# A nanobody against a Cytophagales DUF4174 protein

The surface this nanobody covers has two parts: a short strand rich in basic residues, and a helical stretch beside it that mixes polar side chains with a glycine, a methionine and a tyrosine. Both belong to the target, a DUF4174 domain-containing protein from Cytophagales. All structures here are computer models, and every effect on binding is predicted from them, not measured.

Target sequence: MRQLLLLSMLLLPIDAQPAEPTLRQWLAERQWKNRIVLLYAPSANTPELRQQRQLFSADRPGLDERDLLVRELTADNLSATDRAYLSRTLDVPETGFQALLIGKDGGVKLRQSSPFTLKQLFSTIDGMYMRQQEMKKSRR

Starting nanobody: EVQLVESGGGLVQAGGSLRLSCAASGSISSFDVVGWYRQAPGKQRVVVASIYRNGGTDYSNSVKGRFTISRDNAKNTVYLQMNSLKPEDTAVYYCWLAKASDGQYWGQGTQVTVSS

The two are predicted to dock like this:
């Protein structure tokens, strides 16, 4: 008695998982939706990175109200593609801490080697035309 | 403290141009954002144009393509070039600066009147 087993096996490549988006793609997907604080550090233990996290913890609702996302990047976790994008397109130095504020239009608005205070960040964002339009709609 | 003095306002016919200047008493290169607001009669003060420390710019939809913000860090001066002016551009125009350590600074305002 011969068992006829028709097994249709679709063999997918071992690397068939969706690729993680590049930093450029990740930013493009959030254009017109979010403001971004992009944090570059040499390592996860960089003191300025801890300071930035502590500053932001003081008013998480204020960040959320402004549609702000925080993206942390460390030199030891960057792909070659993202490293080139940071250095060549965003002009982020390869050493030291850098913080960038990126508006909803995708433009870099602030760049500095020290953490953003909430006062600095909110005063800059609340002066943006798009932020003021958002606050008008929220009052409805 | 930083003082701001606007100049270049006045009366102009529709379709005309004006250039506003804002002289700051301190270095503008250290400010996070510098820009222009306007307040039309009976209306709230609204942002018109901004220039950020990294050089990026932002414009309200009503002025985009007609107005250009710029700065001269060596002269500590911010400019607003206003072209193709319309009667609805009539307002008091205020220079504005923001800095993390000091908050915000406002000029006294300069009147712009656009006649039809």
């Amino acid at each position: 008695m011969r068992q006829l087993l028709l097994l249709s096996m679709l063999l997918l490549p071992i690397d068939a998982q969706p690729a993680e988006p590049t930093l450029r793609q990740w930013l493009a997907e959030r254009q017109w939706k979010n403001r971004i604080v992009l944090l570059y550090a040499p390592s996860a233990n960089t003191p300025e990175l801890r300071q930035q996290r502590q500053l932001f913890s003081a008013d998480r609702p204020g960040l959320d109200e402004r549609d702000l996302l925080v993206r942390e990047l460390t030199a030891d976790n960057l792909s070659a593609t993202d490293r080139a994008y940071l250095s060549r397109t965003l002009d982020v130095p390869e050493t030291g801490f850098q913080a960038l504020l990126i508006g909803k239009d995708g433009g870099v608005k602030l760049r500095q080697s020290s953490p953003f205070t909430l006062k600095q960040l909110f005063s800059t964002i609340d002066g943006m035309y798009m932020r003021q339009q958002e606050m008008k709609k929220s009052r409805r | 403290e930083v003082q701001l003095v606007e100049s270049g306002g006045g009366l102009v016919q529709a379709g005309g141009s004006l250039r506003l200047s804002c002289a700051a008493s301190g270095s503008i290169s250290s400010f996070d954002v510098v820009g222009w607001y306007r307040q039309a009669p009976g209306k709230q003060r609204v942002v018109v144009a901004s220039i950020y420390r990294n050089g990026g710019t932002d414009y309200s939809n009503s002025v985009k393509g007609r107005f250009t913000i710029s700065r001269d860090n060596a002269k500590n001066t911010v400019y607003l070039q206003m072209n193709s002016l319309k009667p609805e551009d009539t307002a008091v125009y205020y220079c504005w600066l923001a800095k993390a350590s000091d908050g915000q600074y406002w000029g006294q305002g300069t009147q712009v009147t656009v006649s039809s």

Numbering runs sequentially along each chain, without an antibody numbering scheme. At the start, the binder's CDR2 lies along target V108 to Q112, while CDR1 reaches target L110 and Q120. CDR3 meets the helix at Q120 and G127, and the framework covers target Y129 and Q132. Each step changes the template, meaning the best design so far, and is compared with it. Changes are always in the binder.

## The rim and the helix face

The first step combines G56→A in CDR2 with S101→K in CDR3. Predicted affinity decreases, and the starting design remains the template. G56 only grazes target V108, and S101 only grazes target K119, yet the variant cannot be placed reliably. A new lysine may repel K119, or the CDR2 turn may need glycine's flexibility. The pair does not separate these possibilities.

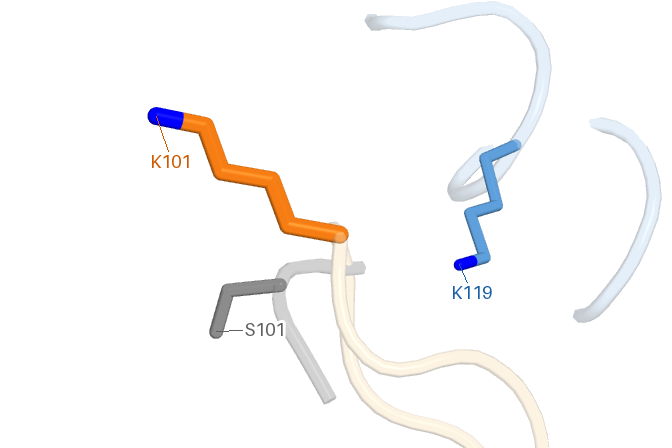
S101→K beside target K119, with the old side chain in gray, the new one in orange and target residues in blue. Throughout, dashed lines are the polar contacts of just the one model drawn; the text follows the consensus of the predictions, so the two can differ.

Next come V33→I in CDR1 and Y59→A in CDR2. Predicted affinity rises sharply, and both enter the template. V33 hardly reaches target T124, whereas the longer isoleucine rests against G127. A glycine leaves the helix backbone exposed, so an extra nonpolar carbon could fit snugly there. Position 59 brushes target Y129 with either side chain. Elsewhere, binder A100 gains packing and a backbone hydrogen bond with target K119, while binder N54 loses its contact with V108. Neither change is tested alone, so the gain belongs to the pair.

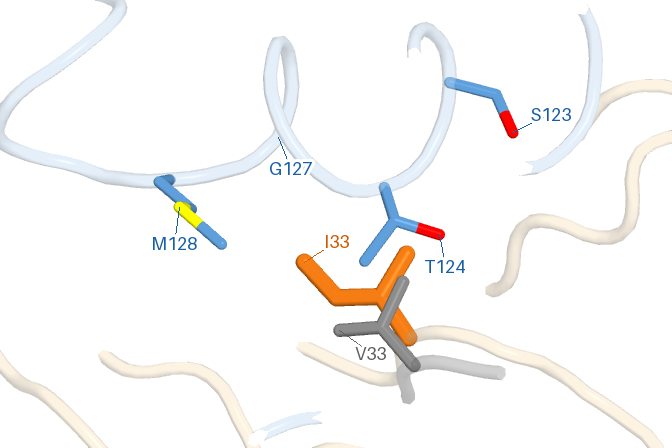
V33→I with target S123, T124, G127 and M128.

## CDR2 along the strand

With N54→D in CDR2, computed binding goes up, and the aspartate is carried forward. The asparagine lies against target L110 and R111 and hydrogen-bonds to the R111 backbone. The aspartate contacts the whole run from V108 to R111, makes a backbone-to-backbone hydrogen bond with K109 and forms a salt bridge with R111. The two side chains are nearly the same size, so the likely benefit is a negative charge facing a basic strand.

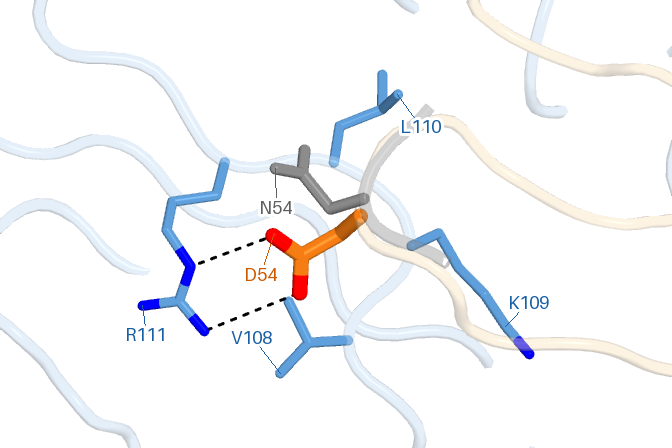
N54→D with target V108, K109, L110 and R111.

The following step pairs D54→N with A100→P in CDR3. It ranks far worse, and neither change is kept. No dependable pose emerges. The reversal removes the charge that pairs with target R111, but the earlier template docked with N54, which points to proline as the added problem. A100 sits against target K119 and Q120, with a backbone hydrogen bond to K119. Proline restricts the backbone and lacks an amide hydrogen, so it may disturb that arrangement.

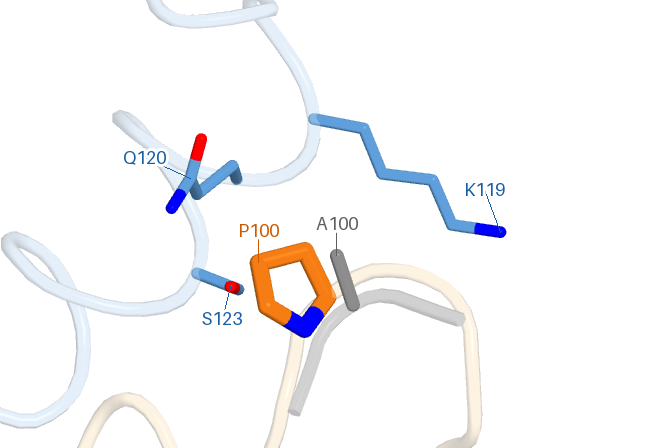
A100→P with target K119, Q120 and S123, the variant laid onto the earlier design's pose.

Y52→W, also in CDR2, makes predicted affinity fall steeply, and the tyrosine stays. Y52 spans both parts of the site, touching target K109 on the strand and T124 and M128 on the helical side. With tryptophan the nanobody docks differently, and residue 52 meets target R50, Q51 and Q54. The larger ring probably does not fit where the tyrosine does.

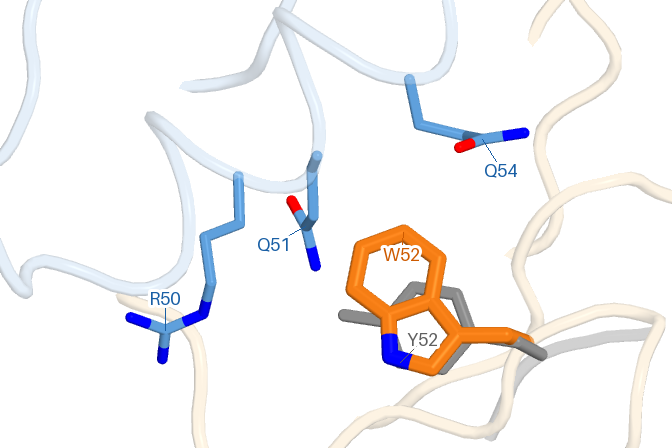
Y52→W with target R50, Q51 and Q54, the old binder laid onto the new pose.

## Between strand and helix

D32→G in CDR1 is tried with D58→T in CDR2. Computed binding goes down a long way, so the template is unchanged. D32 lies against target L110 and Q120 and hydrogen-bonds to Q120, a bond that glycine has no side chain to make. D58 only skims target M128 and Y129. The model finds no convincing placement, and either change could be responsible.

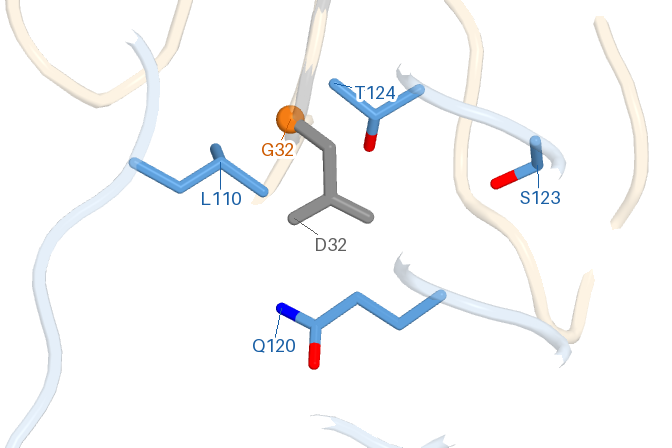
D32→G with target L110, Q120, S123 and T124, the variant laid onto the earlier design's pose.

For S50→L in CDR2, the decrease in predicted affinity is large, and serine is retained. S50 makes only slight contact with target G127, and the leucine variant has no trustworthy pose. Light contact need not mean spare room: binder I33 and W96 already sit against G127, and leucine may crowd them.

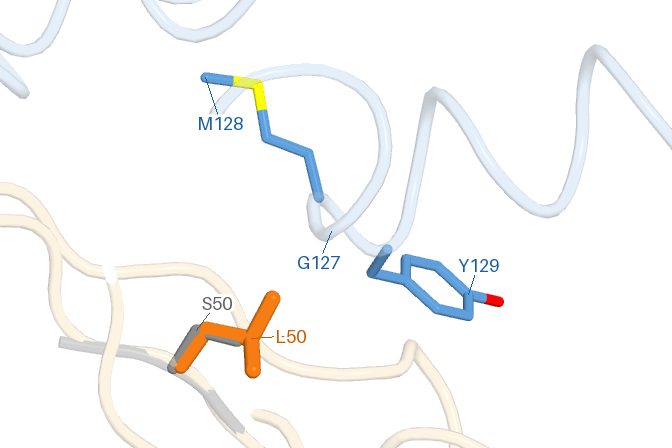
S50→L with target G127, M128 and Y129, the variant laid onto the earlier design's pose.

## The CDR2 side chains

R53→K leaves predicted affinity about level, and the template keeps arginine. R53 lies along target L110 and hydrogen-bonds to Q112, while the lysine just brushes K109 and L110. Losing those contacts costs little, which suggests that the Q112 bond is dispensable, at least when a long, positive side chain remains.

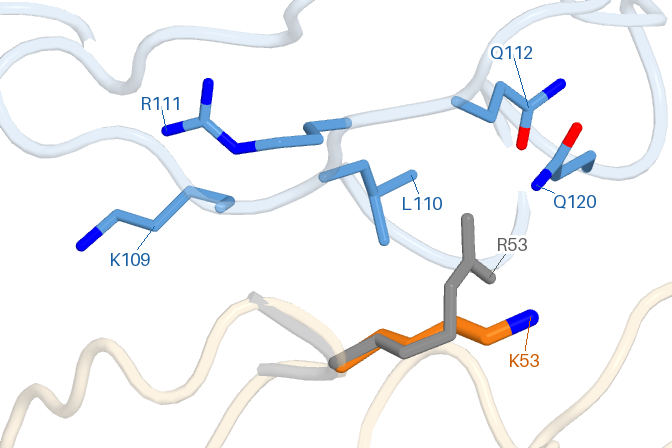
R53→K with target K109, L110, R111, Q112 and Q120.

Y52→D together with D54→I ranks much worse and is set aside. The variant does not settle into a reliable pose. One change removes the ring that meets target K109, T124 and M128, and the other removes the salt-bridge partner of R111. Moving the negative charge two positions is apparently no substitute, though the share of each loss is unknown.

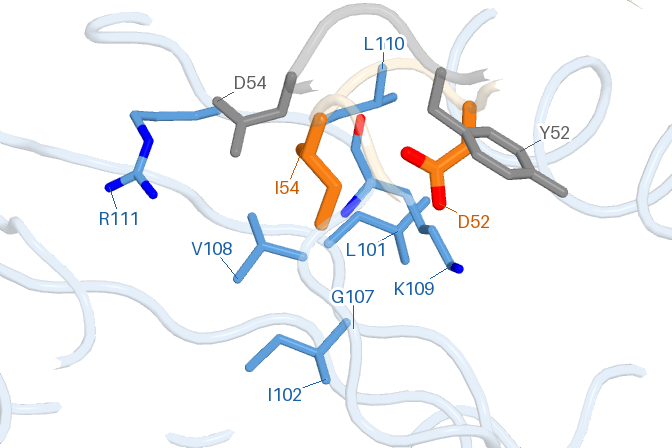
D54→I and Y52→D with target L101, I102 and G107 to R111, the variant laid onto the earlier design's pose.

When D58→S is made alone, predicted affinity falls, and D58 stays. The pose shifts, leaving the serine loosely near target P47 and R50. The aspartate's faint contacts with target M128 and Y129 do not explain this result. It does hydrogen-bond to the Y129 backbone in the starting model, so it may help position the binder.

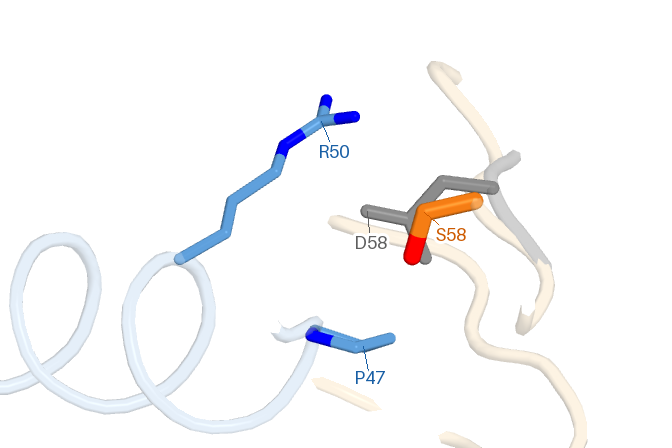
D58→S with target P47 and R50, the old binder laid onto the new pose.

## Aromatic residues and CDR1

Another step joins Y52→D to W96→F in CDR3. Computed binding drops heavily, and the template stands. In the template, Y52 bridges strand and helix while W96 covers target G127. The variant binds in a different modelled pose, with D52 against target Q54 and F96 just reaching Q51. Less aromatic surface plausibly weakens the original fit, but the effect of F96 alone is unknown.

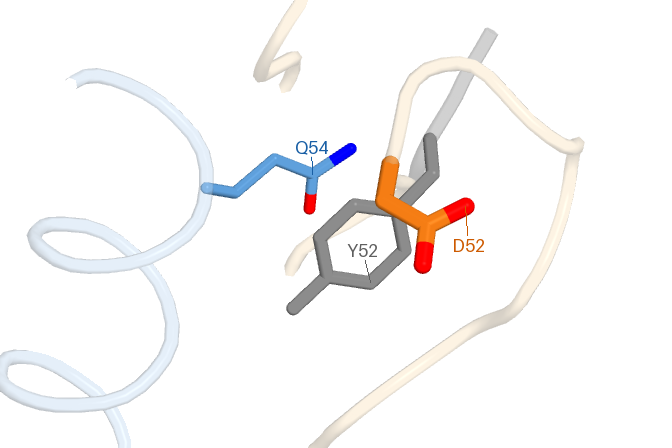
Y52→D with target Q54, the old binder laid onto the new pose.

The neighbouring CDR1 changes D32→S and I33→G bring a large decrease in predicted affinity, and both are discarded. No pose is well supported. Serine may be too short to replace D32 at target L110 and Q120, and glycine removes the side chain that rests on G127. It may also loosen the loop.

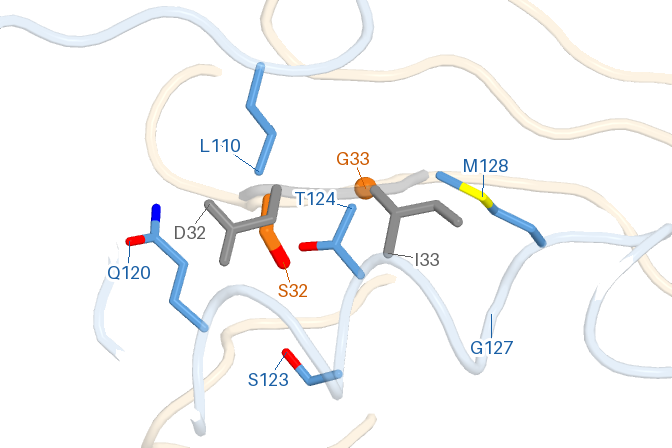
D32→S and I33→G with target L110, Q120, S123, T124, G127 and M128, the variant laid onto the earlier design's pose.

On its own, Y52→E ranks far below the template, which keeps Y52. The model cannot dock this variant with any certainty. Glutamate could in principle pair with target K109, but it offers no flat ring to T124 and M128. Taken with the tryptophan and aspartate variants, this suggests that the position needs tyrosine's size and shape more than a complementary charge.

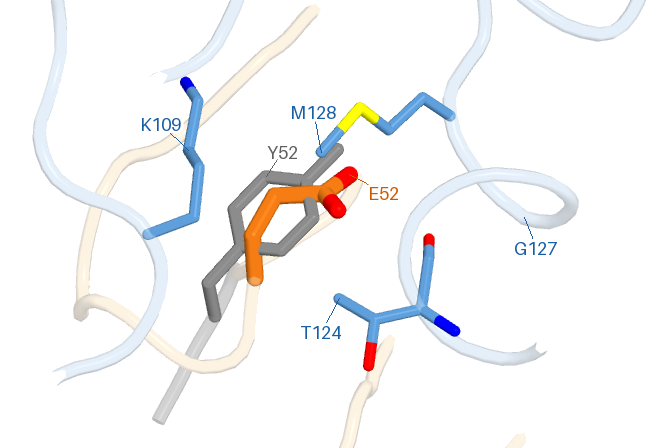
Y52→E with target K109, T124, G127 and M128, the variant laid onto the earlier design's pose.

Combining D32→G with R53→S sends computed binding far down, and neither is adopted. The binder stays at the site, but its contacts thin out. G32 only grazes target L110 and T124, S53 only grazes K109 and L110, and the hydrogen bonds to Q120 and Q112 are gone. Binder D54 also loses packing with target R111, as does binder N61 with Y129. A new contact between binder A98 and target S123 does not compensate. Shortening both side chains around L110 probably leaves it poorly covered.

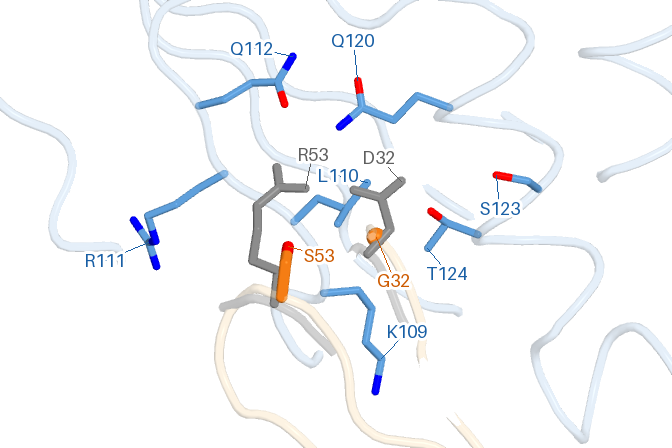
R53→S and D32→G with target K109 to Q112, Q120, S123 and T124.

## CDR3 beside the helix

With A98→S in CDR3, predicted affinity increases, and the serine joins the template. Alanine has no consistent target contact, and serine only lightly touches target S123. A small hydroxyl may suit this polar spot or steady the loop, but the contacts alone do not account for the gain.

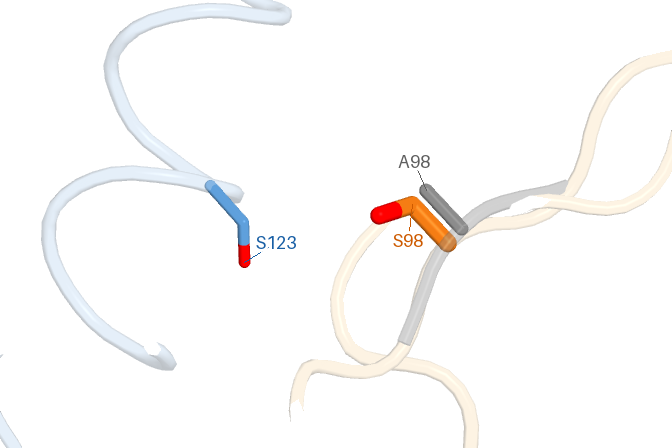
A98→S with target S123.

## The resulting interface

The best design carries V33→I, N54→D, Y59→A and A98→S. It ranks far better than the start, and its interface is modelled with confidence.

Final nanobody: EVQLVESGGGLVQAGGSLRLSCAASGSISSFDIVGWYRQAPGKQRVVVASIYRDGGTDASNSVKGRFTISRDNAKNTVYLQMNSLKPEDTAVYYCWLSKASDGQYWGQGTQVTVSS

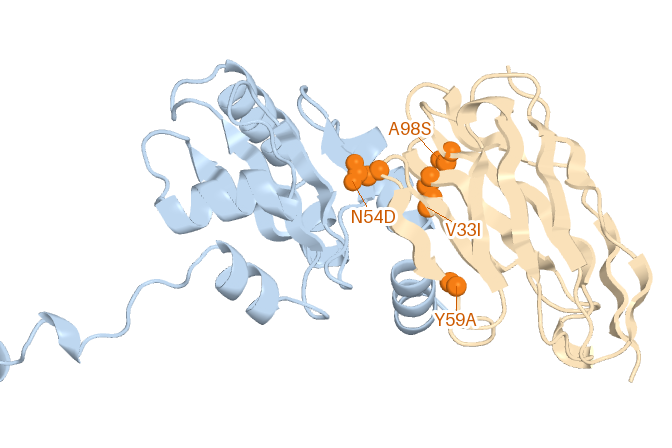
The final complex, with the target in pale blue, the binder in pale orange and side chains that differ from the start as orange spheres.

The predictions favor a binder that holds the strand and the helix together. The clearest single-change evidence supports tyrosine at binder position 52, between target K109, T124 and M128, and aspartate at 54, facing target R111. Position 53 accepts arginine or lysine beside target L110. Serine is preferred to leucine at 50 and to alanine at 98, and aspartate to serine at 58.

Paired changes give less direct support for D32 at target Q120, nonpolar I33 and aromatic W96 over target G127, and A100 against target K119. The framework residues Y37, V47, S60 and N61 cover target Y129 and Q132, but are never varied.

The models argue against a larger ring or an acid at 52, bulk at 50, proline at 100, and cutting back the side chains around target L110 and G127. Even lightly touching positions call for care, since changing them can upset the whole predicted pose.